# Side-chain substitutions in a minibinder against a STAS domain

The starting design was a 91-residue minibinder, modelled against a STAS domain-containing protein from Caulobacterales.

Target sequence: MSVVESRSISFAGEATISNIGQAHEQLGALLREREAVIIDIKDLTETDLTFVQLLESARRKASEIGVGFSLNQPAAGSLLEVLRRGGFLDDATSDRATFWLQGAAQ

Starting binder: MEFLKPYEDEDGDEGINVQVIQFDDNLYLFAFAYKDKKKGEYKEVMIEVIAKSFEEAVEKFKEKIKDLGFKKIKIIYIDKDGNIKIINVEN

Co-folded model of the target and the binder:
């Protein structure tokens, strides 16, 4: 008898180095409490490498401690451009590409 | 945000701009860009470092990139509390 709870964290508008500190703190706290996390990017319009770097760090930690960590939808728009420019999606079969693209065609 | 591309200082020495996020006490994620010889374009690279301190993390990072030939490293460091610091180191 147990219920697995997930916590959704929403990023709307800008998620860049200029405003990432609160998200960093939230993700750290949720993972320390071993809460599964769903990242909601539905309204994300502007981002940079810092956002990708933060989520990659969180994903690594979540995997290390066995906690669920996912996106609510495939990367699109500005985020997809950041990922492509960085070459993070070059191997479509990788765990990284699976996390960011969720099997979506590019 | 600033480009993470290599730079040349006033002495002609090539340096790199690196952004480091410390996720928790032990996990540091380094990001920088280098020029991909096959494509002629800059690619961003992330390197995970497990370390007991920022200083140890930087030393491990230097070892991982020593064959790239950079003499200077400018670091944007985002610590586990979200504070941002700029640190210059020699490689």
């Amino acid at each position: 008898m147990s219920v697995v709870e997930s916590r959704s964290i929403s990023f709307a508008g800008e998620a860049t180095i200029s405003n990432i500190g609160q998200a960093h703190e939230q993700l750290g706290a949720l993972l320390r409490e071993r809460e599964a996390v769903i990242i909601d990017i539905k309204d994300l319009t502007e981002t940079d490498l810092t956002f990708v770097q933060l989520l990659e760090s969180a994903r690594r930690k979540a995997s290390e401690i066995g906690v669920g960590f996912s996106l609510n939808q495939p990367a699109a728009g500005s985020l997809l451009e950041v990922l492509r420019r960085g070459g993070f999606l070059d191997d479509a079969t990788s765990d990284r590409a699976t996390f960011w693209l969720q099997g979506a065609a590019q | 945000m600033e480009f993470l591309k290599p730079y040349e200082d006033e002495d002609g020495d090539e340096g790199i701009n690196v952004q480091v996020i410390q996720f928790d006490d032990n996990l540091y994620l380094f990001a920088f860009a280098y020029k991909d010889k096959k494509k002629g374009e800059y690619k961003e690279v992330m390197i995970e470092v497990i370390a007991k301190s920022f200083e140890e993390a930087v030393e491990k990072f230097k070892e991982k990139i020593k064959d790239l030939g950079f003499k200077k490293i400018k670091i944007i460091y985002i610590d586990k509390d979200g504070n941002i610091k700029i640190i210059n180191v020699e490689n």

The binder laid its β-strands against a mostly helical face of the target. Binder Gln19, Ile21, Leu29, Ala31 and Met46 gathered around target Gln53, while the loop residue Phe23 lay between the target helices bearing His24 and Ser57. At the rim, binder Asp24 and Glu48 formed salt bridges with target Lys61 and Arg60, respectively, and the binder's N-terminal loop rested on target Asp48 and Leu49.

Each round changed the running best and was compared with it. However plausible they look, all structures and binding effects here were computed, not measured.

## Round 1: Glu48→Phe

What Glu48→Phe did to predicted binding was weaken it greatly. On strand 4, the glutamate had lain against target Arg60 and paired with its charge. Phenylalanine can stack on arginine but cannot form a salt bridge, which may explain why the variant had no reliable pose.

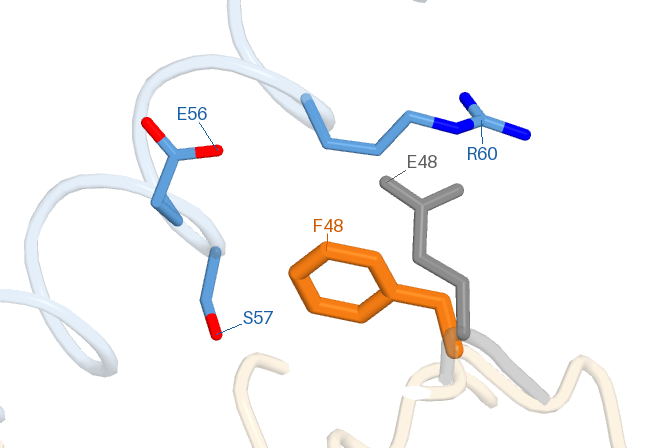
Binder Glu48→Phe, overlaid on the earlier pose near target Glu56, Ser57 and Arg60, with the old side chain gray, the new one orange and target residues blue. These views use one predicted model apiece and draw its polar contacts as dashes; the description keeps to bonds found in a majority of the models.

## Round 2: Ile16→Val and Gln19→Leu

Checked in silico, Ile16→Val with Gln19→Leu looked like a wash. Both sat on strand 2, though position 16 made no steady target contact. Leu19 traded glutamine's side-chain hydrogen bonds to target Thr50 and Gln53 for packing against them and target Ile17, keeping a backbone hydrogen bond to Gln53. Either substitution could have masked the other's effect. The starting design remained the running best.

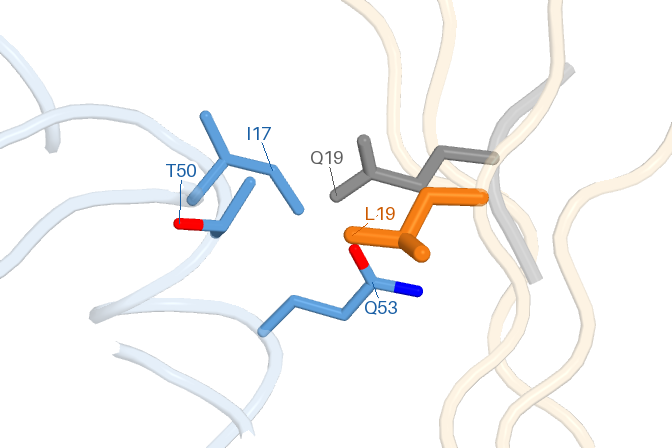
Binder Gln19→Leu beside target Ile17, Thr50 and Gln53.

## Round 3: Leu29→Trp

As a result of Leu29→Trp, much predicted affinity was lost. The strand 3 leucine had nestled against target Gln53, Glu56 and Ser57, with a backbone hydrogen bond to Gln53. No dependable pose emerged with tryptophan, so the contacts could not show why it failed in this background.

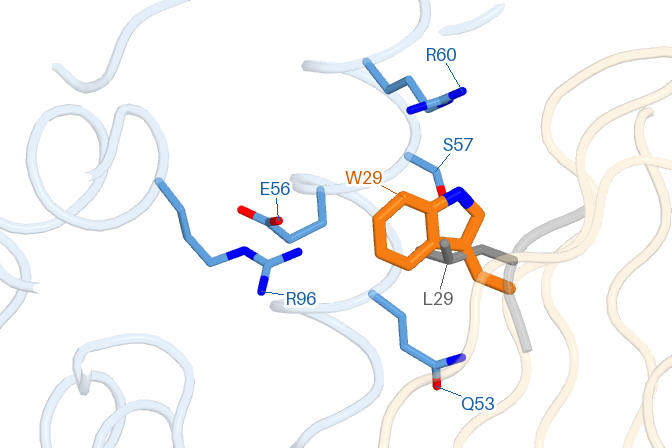
Binder Leu29→Trp with target Gln53, Glu56, Ser57, Arg60 and Arg96.

## Round 4: Glu8→Val and Gln19→Leu

Swapped into the running best, Glu8→Val and Gln19→Leu boosted predicted binding, and both were carried forward. Position 8, on strand 1, had no steady target contact before or after. Leu19 again packed against target Ile17, Thr50 and Gln53, while binder Phe3 reached target Ile17 and binder Ile78 reached target His24.

Leucine plausibly suited the nonpolar surface of target Ile17 and Thr50. However, the same new contacts had appeared in round 2 without a gain, so neither substitution could take sole credit.

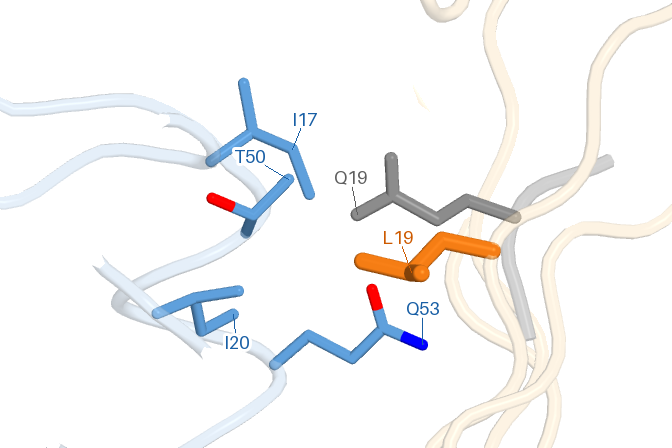
Binder Gln19→Leu among target Ile17, Ile20, Thr50 and Gln53.

## Round 5: Ile21→Phe

The modelled interaction of the Ile21→Phe variant lost a great deal of strength against the running best. The strand 2 isoleucine had fitted against target Ile20, Gln53 and Leu54, whereas the variant found no convincing pose. Both side chains are hydrophobic, so the likelier problem was shape: a rigid ring may not have fitted between the helices here.

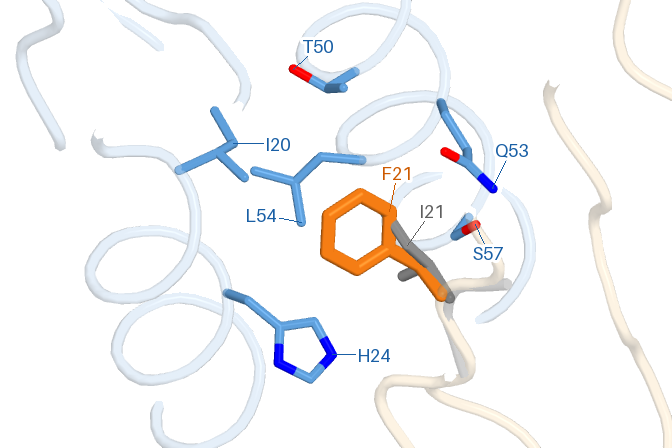
Binder Ile21→Phe with target Ile20, His24, Thr50, Gln53, Leu54 and Ser57.

## Round 6: Glu44→Leu

What Glu44→Leu did to computed binding was weaken it sharply. In the running best, this strand 4 glutamate touched target Leu49 and formed a salt bridge with target Arg85. Leucine kept the Leu49 contact, packed on target Gly86 and Phe88, and made a main-chain hydrogen bond with Gly86. These gains apparently could not repay the missing charge pair and the contacts lost elsewhere, including binder Leu19 with target Ile17.

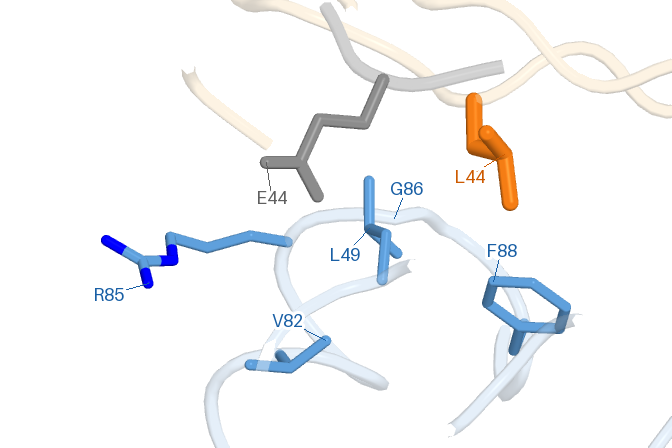
Binder Glu44→Leu near target Leu49, Val82, Arg85, Gly86 and Phe88.

## Round 7: Ala31→Leu and Phe32→Val

Checked in silico, Ala31→Leu with Phe32→Val looked like a downgrade. On strand 3, Leu31 added target Thr50 to alanine's contacts with target Leu49 and Gln53, while Val32 lost phenylalanine's faint touch on Leu49. Binder Leu19 left target Ile17, and the salt bridge from binder Asp24 to target Lys61 broke. Extra bulk at position 31 may have nudged the sheet, though the two substitutions were not separated.

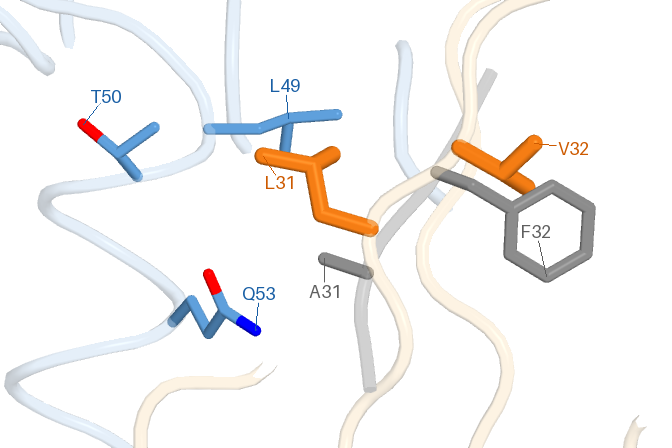
Binder Ala31→Leu and Phe32→Val beside target Leu49, Thr50 and Gln53.

## Round 8: Leu19→Gly and Phe32→Leu

As a result of Leu19→Gly and Phe32→Leu, predicted affinity fell steeply. Glycine kept the backbone hydrogen bond to target Gln53 but had no side chain to cover target Ile17 and Thr50. Leu32 no longer brushed target Leu49. Lost packing and glycine's tendency to destabilize strands were plausible causes, although Leu32 may have contributed.

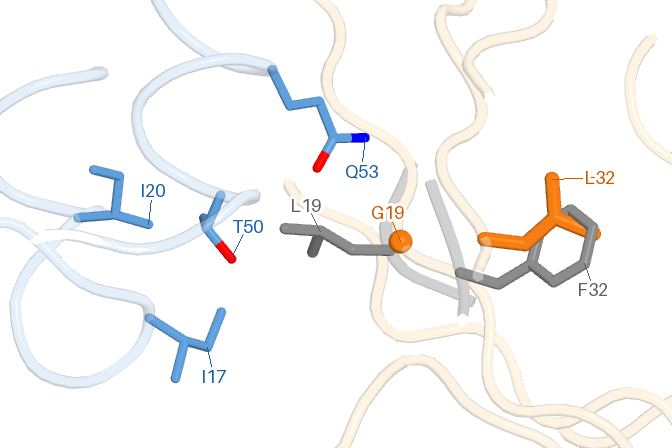
Binder Leu19→Gly and Phe32→Leu, shown with target Ile17, Ile20, Thr50 and Gln53.

## Round 9: Leu19→Ala and Glu48→Arg

Swapped into the running best, Leu19→Ala and Glu48→Arg severely impaired predicted binding, leaving no trustworthy pose. Alanine removed most of the side chain that had covered target Ile17, Thr50 and Gln53. Arginine put a positive charge where glutamate had paired with target Arg60, probably turning attraction into repulsion. This round alone could not divide the blame.

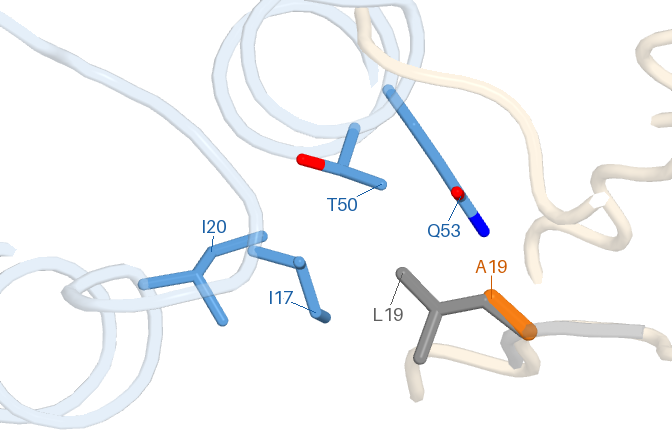
Binder Leu19→Ala, overlaid on the earlier pose beside target Ile17, Ile20, Thr50 and Gln53.

## Round 10: Phe3→Trp and Glu44→Arg

The modelled interaction of the variant with Phe3→Trp and Glu44→Arg lost strength against the running best. In the N-terminal loop, Trp3 gave up phenylalanine's packing on target Ile17 and only grazed target Asp48 and Thr50. Arg44 lost the salt bridge with target Arg85, instead hydrogen bonding to the backbone of target Gly86 and touching target Phe88. Binder Leu19 and Leu29 also lost their backbone hydrogen bonds to target Gln53. Either substitution might have caused this shift.

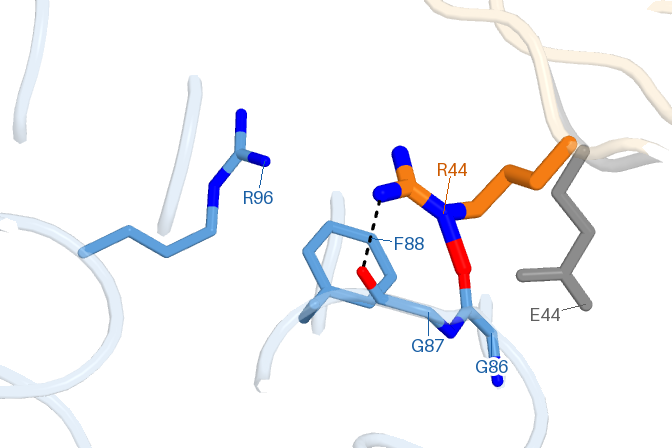
Binder Glu44→Arg near target Gly86, Gly87, Phe88 and Arg96, with the old binder overlaid on the new pose.

## Round 11: Leu19→Ala

What Leu19→Ala did on its own to predicted binding was weaken it. The backbone hydrogen bond to target Gln53 survived, but the packing on target Ile17, Thr50 and Gln53 disappeared, suggesting that leucine's bulk was useful. The drop was smaller than in round 9, which implied that Arg48 had done additional harm there.

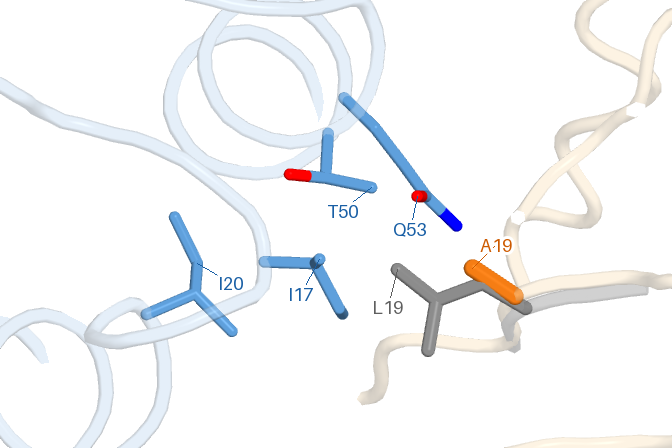
Binder Leu19→Ala with target Ile17, Ile20, Thr50 and Gln53.

## Round 12: Phe23→Leu

Checked in silico, Phe23→Leu looked like a major downgrade. The ring had been surrounded by target His24, Leu27, Gly28 and Leu31 on one helix and Leu54, Ser57, Ala58 and Lys61 on another. The variant had no reliable pose, perhaps because leucine was too small and lacked the flat shape to fill this pocket.

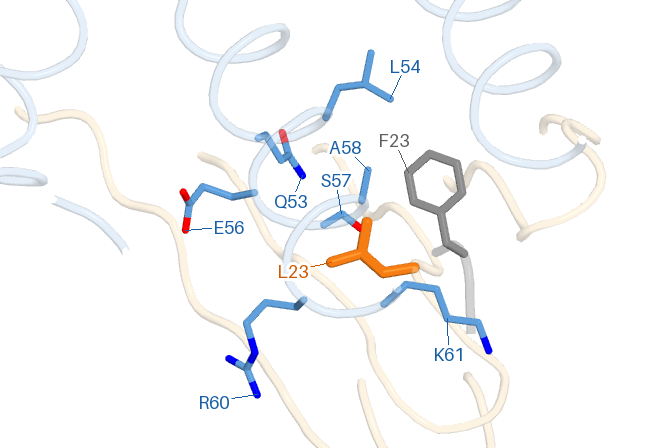
Binder Phe23→Leu, overlaid on the earlier pose near target Leu54, Ser57, Ala58 and Lys61.

## Round 13: Met1→Val and Ala31→Gln

As a result of Met1→Val and Ala31→Gln, a large share of computed affinity was lost. The shorter Val1 still touched target Asp48 but no longer reached target Leu49. Gln31 gained a hydrogen bond to target Gln53 yet also left Leu49, and binder Phe3 and Leu19 both came off target Ile17. As in round 7, a larger residue at position 31 may have displaced its neighbours, but again it was not tested alone.

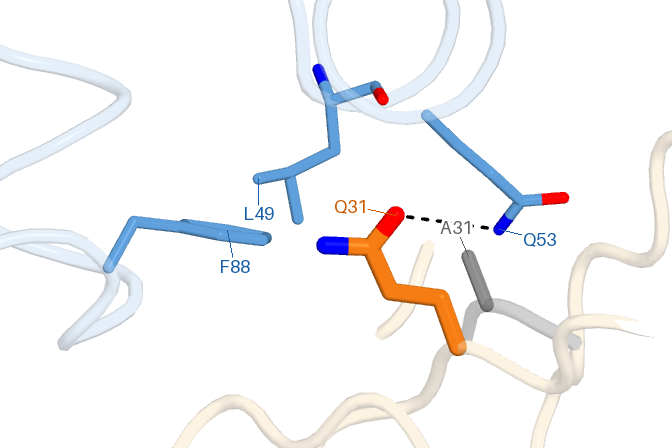
Binder Ala31→Gln beside target Leu49, Gln53 and Phe88.

## Round 14: Leu4→Val and Phe23→Met

Swapped into the running best, Leu4→Val and Phe23→Met badly impaired modelled binding, and no credible pose remained. Binder Leu4 had only skimmed target Leu49 and Thr50, whereas Phe23 had filled the pocket between the helices. Given round 12, losing the ring was the likelier cause, although Val4 could not be excluded.

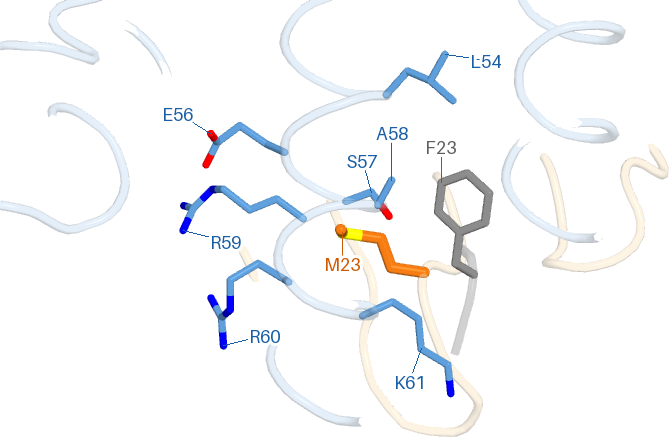
Binder Phe23→Met, overlaid on the earlier pose near target Leu54, Ser57, Ala58 and Lys61.

## Round 15: Leu29→Trp

The predicted interaction of the Leu29→Trp variant gained strength over the running best, and the substitution was carried forward. Tryptophan kept the backbone hydrogen bond to target Gln53 and the packing on target Glu56 and Ser57. It also reached target Arg60, whose long, positively charged side chain can pair well with an indole ring. Binder Met46 picked up target Val52.

The same substitution had fared very poorly in round 3, before Val8 and Leu19 were present. Its value evidently depended on that background, though the contacts did not reveal why.

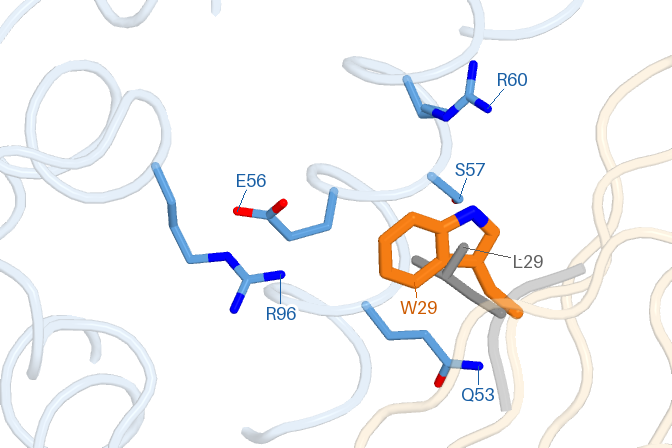
Binder Leu29→Trp among target Gln53, Glu56, Ser57, Arg60 and Arg96.

## Round 16: Met46→Leu

What Met46→Leu did to predicted binding was leave it essentially as it was. On strand 4, leucine kept methionine's contacts with target Val52, Gln53 and Phe88, and exchanged target Glu56 for target Leu49. This largely nonpolar patch seemed to accept either side chain. The running best kept Met46.

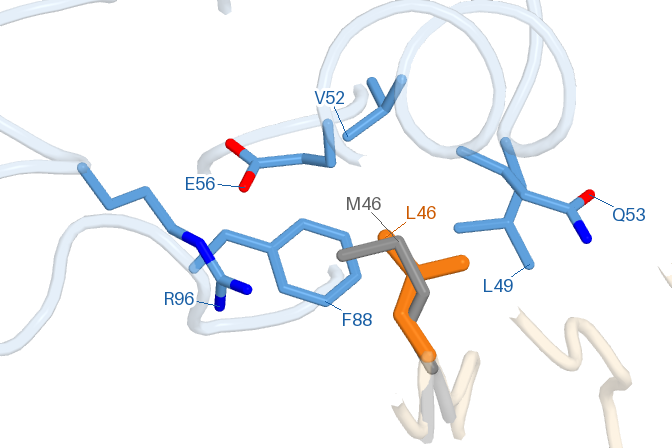
Binder Met46→Leu with target Leu49, Val52, Gln53, Glu56, Phe88 and Arg96.

## Round 17: Ile16→Val

Checked in silico, Ile16→Val looked like a steep downgrade. Neither residue made steady target contact, and the loss of packing between binder Met46 and target Val52 hardly explained so large an effect. Isoleucine may have supported the binder's own fold. If so, Val16 could have cancelled a benefit from Leu19 in round 2, albeit in a different background.

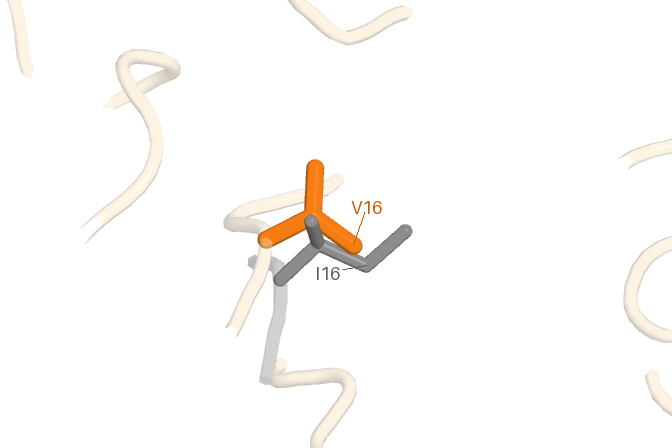
Binder Ile16→Val, with no target residue close enough to be drawn.

## The resulting design

The best design overall came from round 15 and carried Glu8→Val, Gln19→Leu and Leu29→Trp. It was predicted to bind far better than the start, with a confidently modelled interface.

Final binder: MEFLKPYVDEDGDEGINVLVIQFDDNLYWFAFAYKDKKKGEYKEVMIEVIAKSFEEAVEKFKEKIKDLGFKKIKIIYIDKDGNIKIINVEN

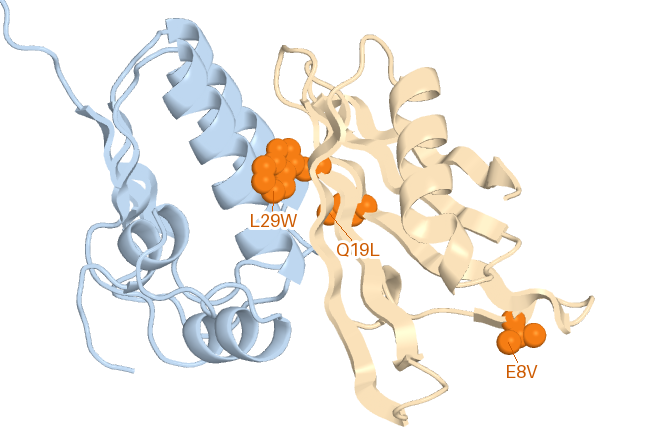
The final complex, with the target pale blue, the binder pale orange and the side chains that differ from the start as orange spheres.

## What this target wants from a binder

The predictions favored a hydrophobic centre with carefully matched shapes. Binder position 23 wanted phenylalanine between the target helices, and position 21 preferred isoleucine to phenylalanine against target Leu54. Position 19 did better with leucine than alanine over target Ile17 and Thr50. Tryptophan at position 29 helped by apparently extending toward target Arg60, but only with Val8 and Leu19 present. Position 46 accepted methionine or leucine against target Val52 and Phe88.

Around that centre, the models favored keeping binder Glu44 and Glu48 opposite target Arg85 and Arg60. The best design also retained the backbone hydrogen bonds to target Gln53 and the salt bridge from binder Asp24 to target Lys61, although Asp24 was never varied.

The predictions argued against shrinking binder positions 19 or 23, putting hydrophobic or positive residues at 44 or 48, and, more tentatively, enlarging Ala31. They also favored keeping binder Ile16, even though it made no steady contact with the target.